Target, an isoleucine-tRNA ligase from Eubacteriales (possibly a single domain of it): MVLGPEDVLVSTGKADGFVAATDNDTIVVLDTKLTPELIDEGFVRELISKVQTMRKEAGFEVSDHIALSYDGSAKIEEIFSRFGDEILSETLGETLTKGAVGYTKDWDVNKESVTLGVEKR

Starting nanobody (numbered sequentially, not by an antibody scheme): QVQLQESGGGLVQPGGSLRLSCAASGDISRLYSSGWYRQSPGKQRELVATITRGGIIIHVYSVKGRFTISRENAKNAWYLQMNSLKPEDTGVYYCHAYLSRYSDSWGQGTQVTVSS

Computed backbone of the complex, before any changes:
Amino acid sequence: MVLGPEDVLVSTGKADGFVAATDNDTIVVLDTKLTPELIDEGFVRELISKVQTMRKEAGFEVSDHIALSYDGSAKIEEIFSRFGDEILSETLGETLTKGAVGYTKDWDVNKESVTLGVEKR
Amino acid sequence: QVQLQESGGGLVQPGGSLRLSCAASGDISRLYSSGWYRQSPGKQRELVATITRGGIIIHVYSVKGRFTISRENAKNAWYLQMNSLKPEDTGVYYCHAYLSRYSDSWGQGTQVTVSS
């Protein structure tokens, strides 16, 4: 059986930390082991996604800038402390404060509880 | 490895002011964050204020308008100016920095006591 270039991996070795895909005469093996770096990137991506959702729910325009606030576990605080610049840049945030205010919503991000708050600027 | 040392703690009456200093043993210009945490009696250590690499200031809501964090890269130091101090601000204050995505450093702590 020969798989074409458009074929995608249909099985996964997530329990083993590897997944494999193949086409014609090439085999690609991916390491799926979660490192601390990948876990932190996951938190950042999820927080950005949740803030973007909240902007829409609050009725903000795509180009509106916001004040972002949060409350959460020690891990959530760590992520905002280390990656707040990136999170604000991706969400048009101008300020970041611990202590959720404005339009607020509770979220579960990778098993960490967080309350996010957005206010239009 | 960057070693951190706090100074400036002490006893002060309510309404008073203190300025905490954090001296770093090396170049701080590339730190991921430079900040202050505190641990009040019977409570978990909590963020007070931090400066991100891009210069964004994060502070806990309860100190907004009263505490100001600042940073002097040329002196490898950052500071916490604490005004309008309240008994609730009593605790051990620690400076903290993320040195990279995956490593951090803590100071030893300085006691701040706000009492009449």

All structures and binding effects described here were computed, and it would take experiments to confirm them.

## Trial 1: S33D

The change S33D, in the binder's CDR1, lowered predicted affinity relative to the starting design. The serine had only grazed the target's S81, and with aspartate in its place the binder could not be positioned with confidence. The nearby target helix carries the acidic E78 and D85, so an added negative charge may have been unwelcome. The starting design remained the running best.

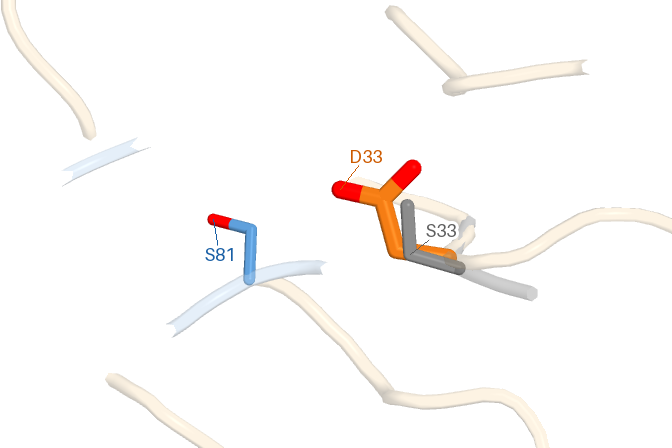
Close-up of S33D beside the target's S81, with the old side chain in gray, the new one in orange and target residues in blue. Here and below, any dashes link polar atoms that lie close in one sampled model; the discussion ignores those that don't recur across predictions.

## Trial 2: S33D/H59S

Combining S33D with H59S in CDR2 gave a poorer predicted binder than the starting design, and neither change was kept. The binder's H59 had formed a backbone-to-backbone hydrogen bond with K98, on a target strand. Serine could in principle make the same bond, but no reliable pose emerged to show whether it did. S33D had already been unfavorable alone, so the trial said little about position 59.

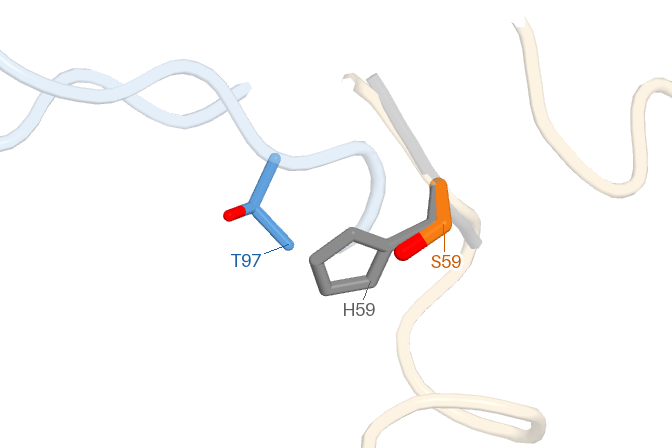
H59S near the target's T97, with the variant laid onto the earlier design's pose.

## Trial 3: I58V/Y98K

With I58V in CDR2 and Y98K in CDR3, computed binding went down sharply. The binder's I58 had rested against the target's Y70 and L96, while its Y98 lay along E78, S81 and R82 of a target helix. Valine offers less hydrophobic surface than isoleucine, and lysine replaces a broad ring with a flexible, charged chain. The variant's placement was uncertain, and either change could have been responsible. Both were dropped.

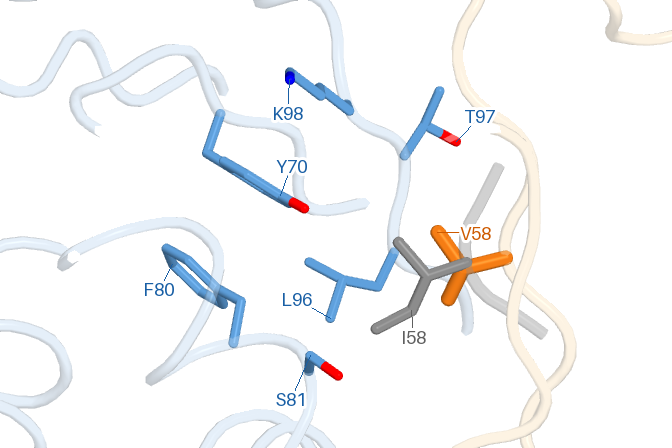
I58V among the target's Y70, F80, S81 and L96, with the variant overlaid on the earlier pose.

## Trial 4: I57T

I57T, in CDR2, produced a better predicted binder and became the running best. Isoleucine and threonine both made only marginal contact with the target's L96, so the contacts did not explain the gain. Threonine keeps the beta-branched shape that suits an extended backbone while being more polar, which may have suited a position largely outside the interface.

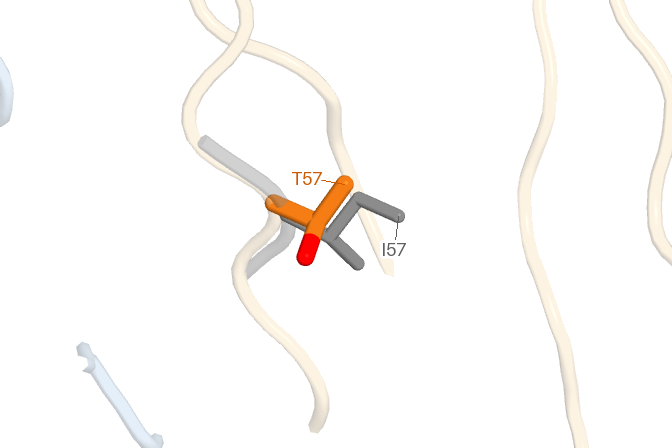
I57T, with no target residue close enough to be drawn.

## Trial 5: T57L

Predicted affinity was much lower after T57L, and threonine stayed. The light touch of the binder's T57 on the target's L96 gave way to a complex that could not be modelled reliably. Hydrophobicity alone was an unlikely cause, since isoleucine had been tolerated here. Leucine lacks the beta branch common to the other two residues, so it may have been worse at holding this stretch of CDR2 in shape.

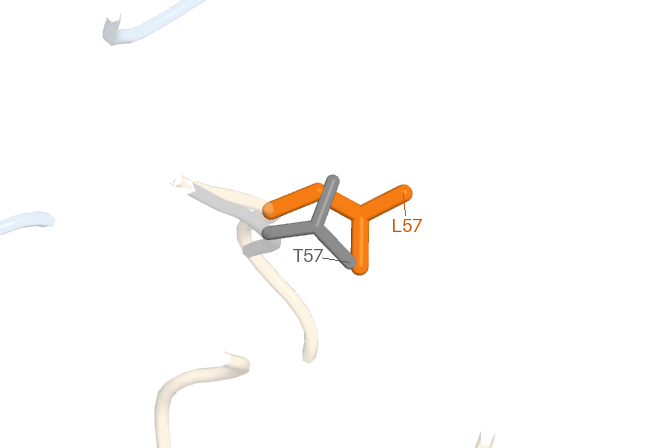
T57L, shown without target residues because none lies near enough.

## Trial 6: T50N

The CDR2 change T50N made computed binding go down and was not carried forward. Threonine had merely brushed the target's S81, whereas asparagine hydrogen-bonded to that residue's backbone. The binder also gained packing of T52 on the target's D85 and a salt bridge from R101 to the target's E86. However, binder residues Y32, L47 and I56 lost their packing on the target's R82, K98 and D85, respectively. The new polar contacts apparently did not make up for a looser fit elsewhere.

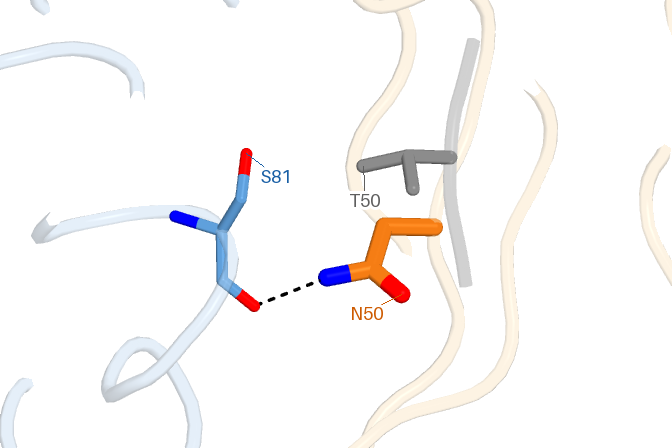
T50N next to the target's S81.

## Trial 7: Y32F

Y32F, in CDR1, gave a far poorer predicted binder than the running best and was discarded. The tyrosine had packed against the target's R82, and the phenylalanine variant had no dependable pose. Aromatic rings often pair well with arginine, but this change kept the ring and removed only the hydroxyl. That group may have mattered for the polar surroundings or for the shape of the loop, although the packing contact alone did not account for so large a drop.

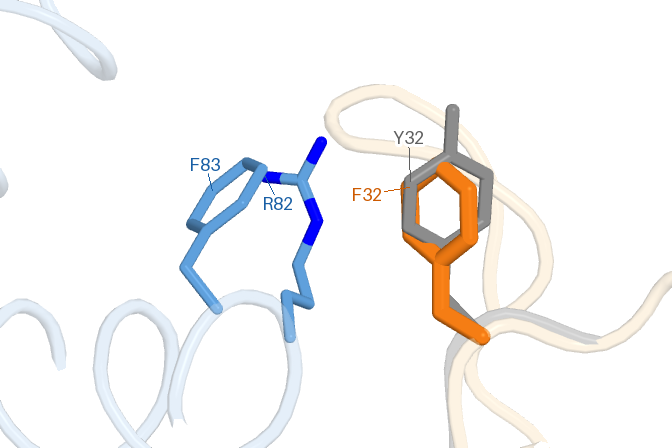
Y32F by the target's R82 and F83, with the variant placed on the earlier design's pose.

## Trial 8: R53T

Computed binding fell steeply with R53T in CDR2, so arginine was retained. Both side chains sat at the very edge of contact with the target's D85, and no altered contact explained the result. One possibility is that the arginine's positive charge helped at a distance, since this face of the target is rich in acidic residues.

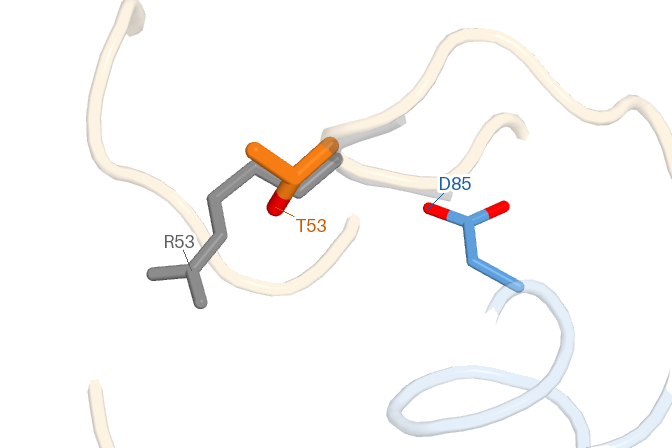
R53T and the target's D85.

## Trial 9: I58L

The single change I58L led to much lower predicted affinity and was set aside. The binder's isoleucine had fitted against the target's Y70 and L96, but with leucine the binding arrangement became uncertain. The two residues have the same size and similar hydrophobicity, differing in where they branch. This suggested that the hydrophobic patch, or the CDR2 backbone over it, was sensitive to exact side-chain shape.

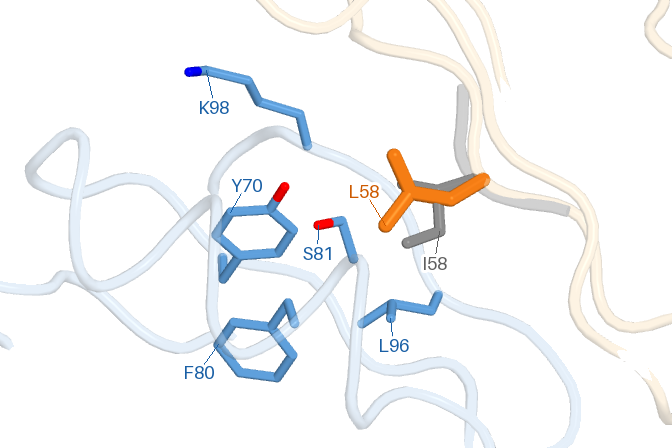
I58L among the target's Y70, F80, S81, L96 and K98.

## Trial 10: G54S/I58V

The CDR2 pair G54S/I58V was a much poorer predicted binder, leaving the running best unchanged. The backbone of the binder's G54 had hydrogen-bonded to the target's D85, and I58 had covered the target's Y70 and L96. No trustworthy pose was found for the variant. Serine may have restricted a turn that favored glycine, or valine may have underfilled the patch. I58V had now appeared in two unfavorable pairs, but without being tested alone.

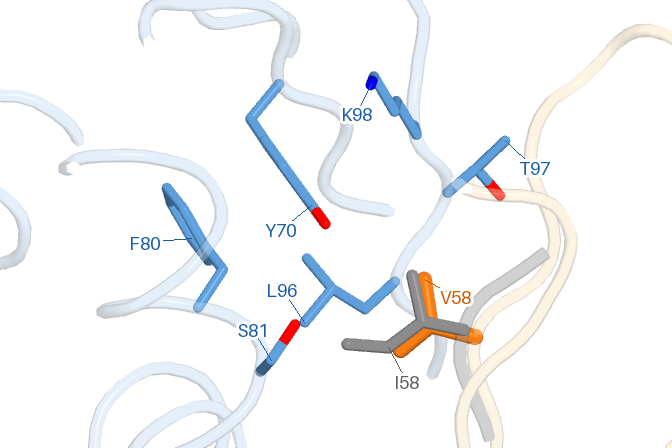
I58V near the target's Y70, F80 and L96, with the variant superimposed on the earlier pose.

## Trial 11: I56D

I56D, also in CDR2, sent computed binding far down and was rejected. The binder's isoleucine had lain against the target's D85 and L88, while the aspartate variant could not be placed reliably. Aspartate would remove the nonpolar surface facing that leucine and bring a negative charge close to the target's own aspartate, and both effects plausibly contributed.

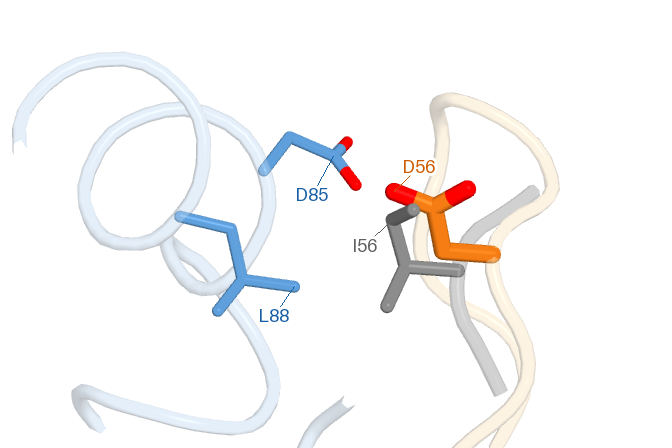
I56D facing the target's D85 and L88.

## Trial 12: I56Y

With I56Y, predicted affinity was far below that of the running best, and isoleucine stayed. Here too, a design that packed on the target's D85 and L88 turned into one with no well-defined pose. Tyrosine is uncharged and has ample surface for packing, so the likelier problem was its bulk or flat shape. Together with I56D, this pointed to a site suited to a compact aliphatic residue.

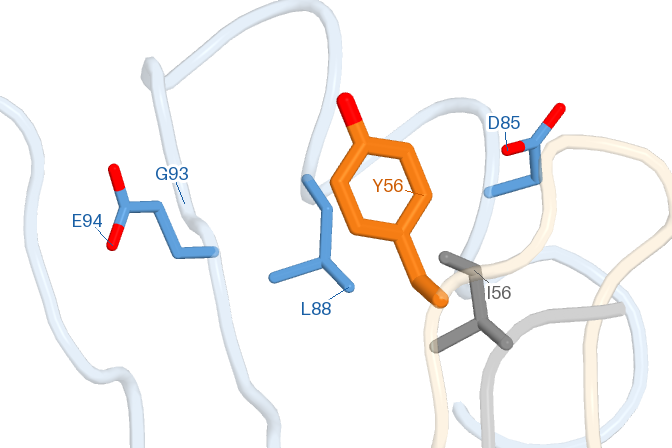
I56Y with the target's D85, L88, G93 and E94.

## Trial 13: I56V/L99I

Pairing I56V in CDR2 with L99I in CDR3 raised predicted affinity, and both changes entered the running best. Valine preserved the packing on the target's D85 and L88, consistent with a preference for a small, branched, nonpolar side chain. Binder position 99 had no lasting target contact as either leucine or isoleucine, so any effect there was probably on the loop itself. The contacts did not reveal which change brought the gain.

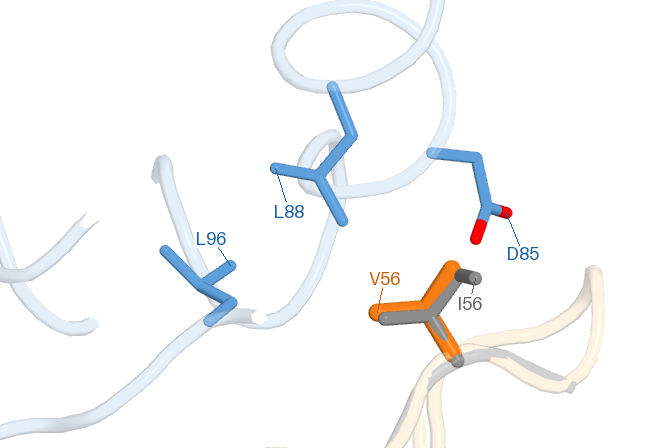
I56V against the target's D85, L88 and L96.

## Trial 14: R30N

R30N, in CDR1, made for a poorer predicted binder and was not adopted. Neither arginine nor asparagine touched the target consistently, which left the result unexplained by contacts. As with R53T, the binder lost a positive charge, so weaker long-range attraction to the acidic target was one possible reason.

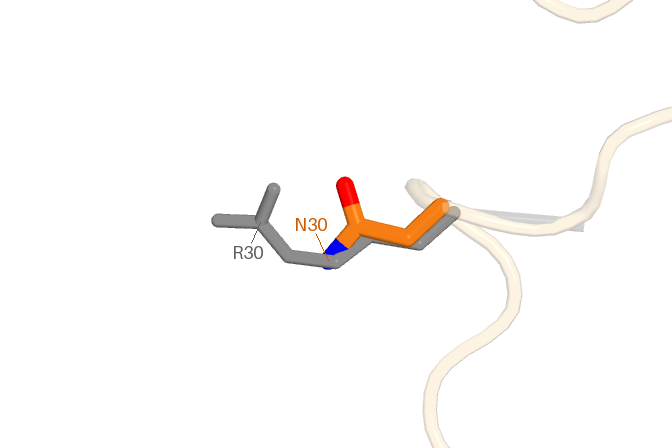
R30N, with no target residue within drawing distance.

## Trial 15: G54K

Computed binding went down substantially with G54K, and glycine was kept. The lysine retained the backbone hydrogen bond to the target's D85 and also packed on that residue, while the binder's Y102 gained packing on the target's E37. Elsewhere, binder residues Y32, S33 and I58 came away from the target's R82, S81 and Y70, respectively. A positive charge beside an aspartate is usually attractive, but making room for a side chain here seemed to disturb the wider fit.

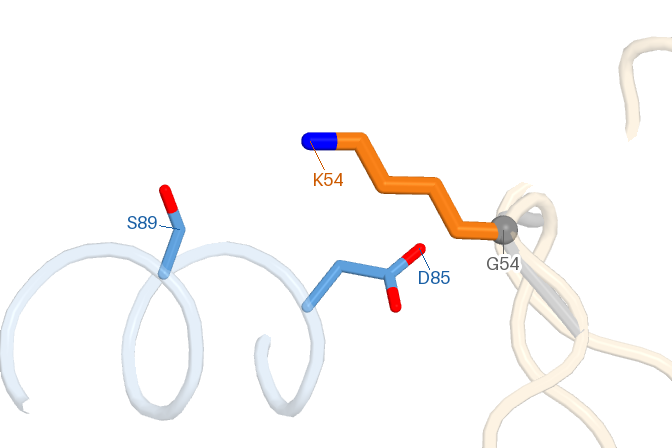
G54K near the target's D85 and S89, with the old binder laid onto the new pose.

## Trial 16: Y98Q

The CDR3 change Y98Q left predicted affinity much lower and was dropped. The binder's tyrosine had spanned the target's E78, S81 and R82, whereas glutamine held no stable contact with the target. The binder's R101 also lost its packing on the target's E37. The broad ring therefore appeared to be an anchor on this helix, a reading that also fitted the earlier result with I58V/Y98K.

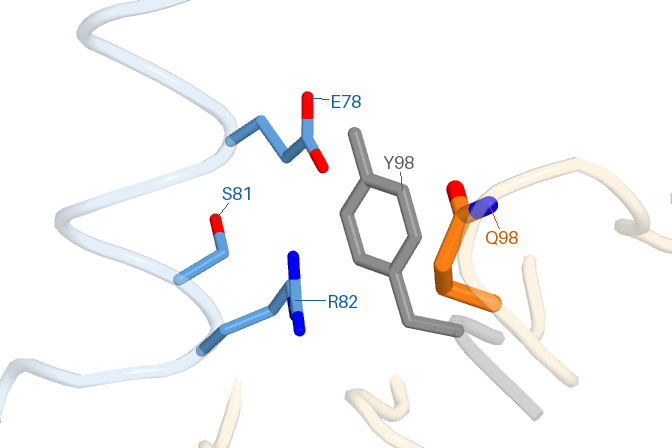
Y98Q alongside the target's E78, S81 and R82.

## Trial 17: V56K/S100Y

V56K in CDR2 together with S100Y in CDR3 gave a poorer predicted binder, and neither was carried forward. Lysine still packed on the target's L88 but, despite its opposite charge, gave up the contact that valine had made with the target's D85. Tyrosine at binder position 100 only skimmed the target's R82, as serine had.

The backbones of the binder's I99 and S103 gained hydrogen bonds to that arginine. In exchange, the binder lost the packing of S33 on the target's S81 and the salt bridge from R101 to the target's D40. These losses may have outweighed the gains, though the effects of the two changes could not be separated.

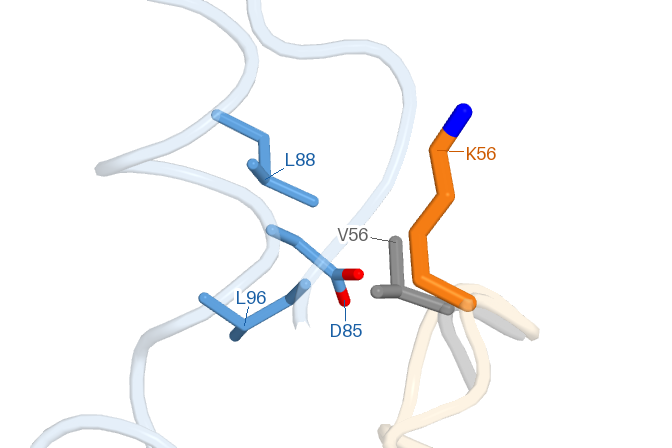
V56K by the target's D85, L88 and L96.

## Trial 18: Y102D

Y102D, in CDR3, made computed binding go up, and the variant became the running best. The tyrosine had packed on the target's P36 and hydrogen-bonded to its E37. Aspartate made no persistent target contact, and the binder's T50 gained packing on the target's S81. The contacts explained this poorly, since a direct interaction was lost and a negative charge was added near an acidic helix. Removing the ring may have let the rest of the binder settle more favorably.

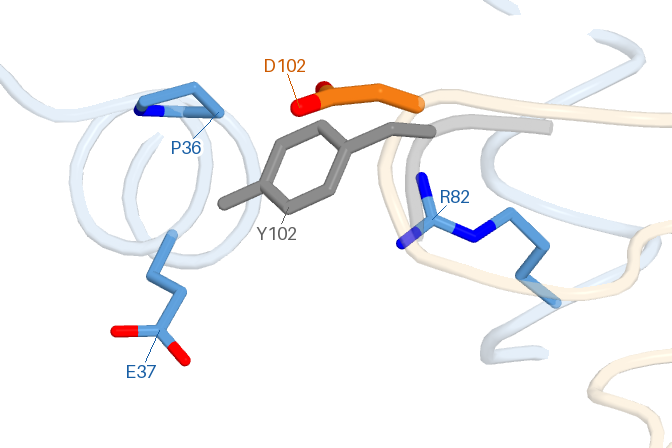
Y102D with the target's P36, E37 and R82.

## Trial 19: Y32S/G54R

Predicted affinity was far lower for Y32S/G54R, which changed CDR1 and CDR2 together, and the running best stood. The binder's Y32 had packed on the target's R82, and its G54 backbone had hydrogen-bonded to the target's D85. Neither replacement kept a steady contact, and the binder shifted to a different pose. Both positions had been sensitive to single changes, so either or both could have caused the loss.

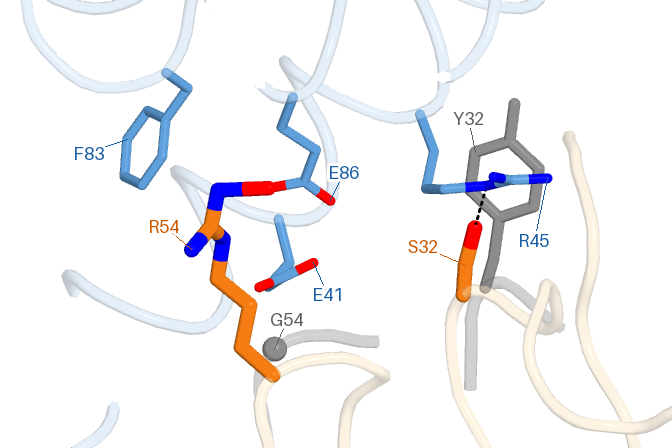
Y32S/G54R with the target's E41, R45, F83 and E86, showing the old binder laid onto the new pose.

## Final design

The best design overall came from trial 18 and carried I56V/I57T/L99I/Y102D. It was a far better predicted binder than the starting design, and its interface was modelled with confidence.

Final sequence: QVQLQESGGGLVQPGGSLRLSCAASGDISRLYSSGWYRQSPGKQRELVATITRGGVTIHVYSVKGRFTISRENAKNAWYLQMNSLKPEDTGVYYCHAYISRDSDSWGQGTQVTVSS

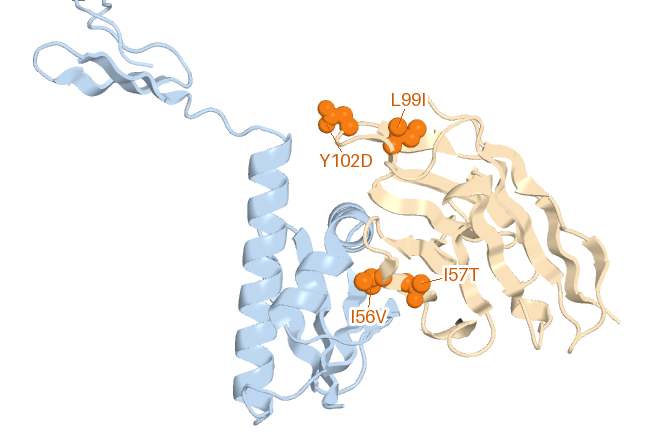
The whole final complex, with the target in pale blue, the binder in pale orange and side chains that differ from the start as orange spheres.

## What the target wanted from a binder

Along the target helix from E78 to L88, the predictions favored tyrosines at binder positions 32 and 98, with Y32 on R82 and Y98 across E78, S81 and R82. The binder's small polar S33 and T50 fitted against the target's S81. Glycine was preferred at binder position 54, where the backbone bonded to the target's D85. A compact aliphatic residue, valine or isoleucine, suited position 56 over the target's D85 and L88.

On the neighboring hydrophobic patch, formed by the target's Y70, F80 and L96, the predictions favored isoleucine at binder position 58, ideally with threonine beside it at 57. The binder's H59 and Y61 paired backbone to backbone with the target's K98, supported by packing from framework residues L47, V60 and Y61. At the target's acidic E37 and D40, the binder's R101 supplied salt bridges, and aspartate was preferred to tyrosine at position 102. The binder's R101 and K64 also lay near like charges, the target's R82 and R121, but neither was varied.

The predictions disfavored aspartate at binder positions 33 and 56, a bulky ring at 56, leucine at 57 or 58, added side chains at 54, and replacement of either anchoring tyrosine. They also favored keeping the binder's R30 and R53, despite how little these touched the target. Overall, they favored preserving the existing close packing over gaining new polar contacts at its expense.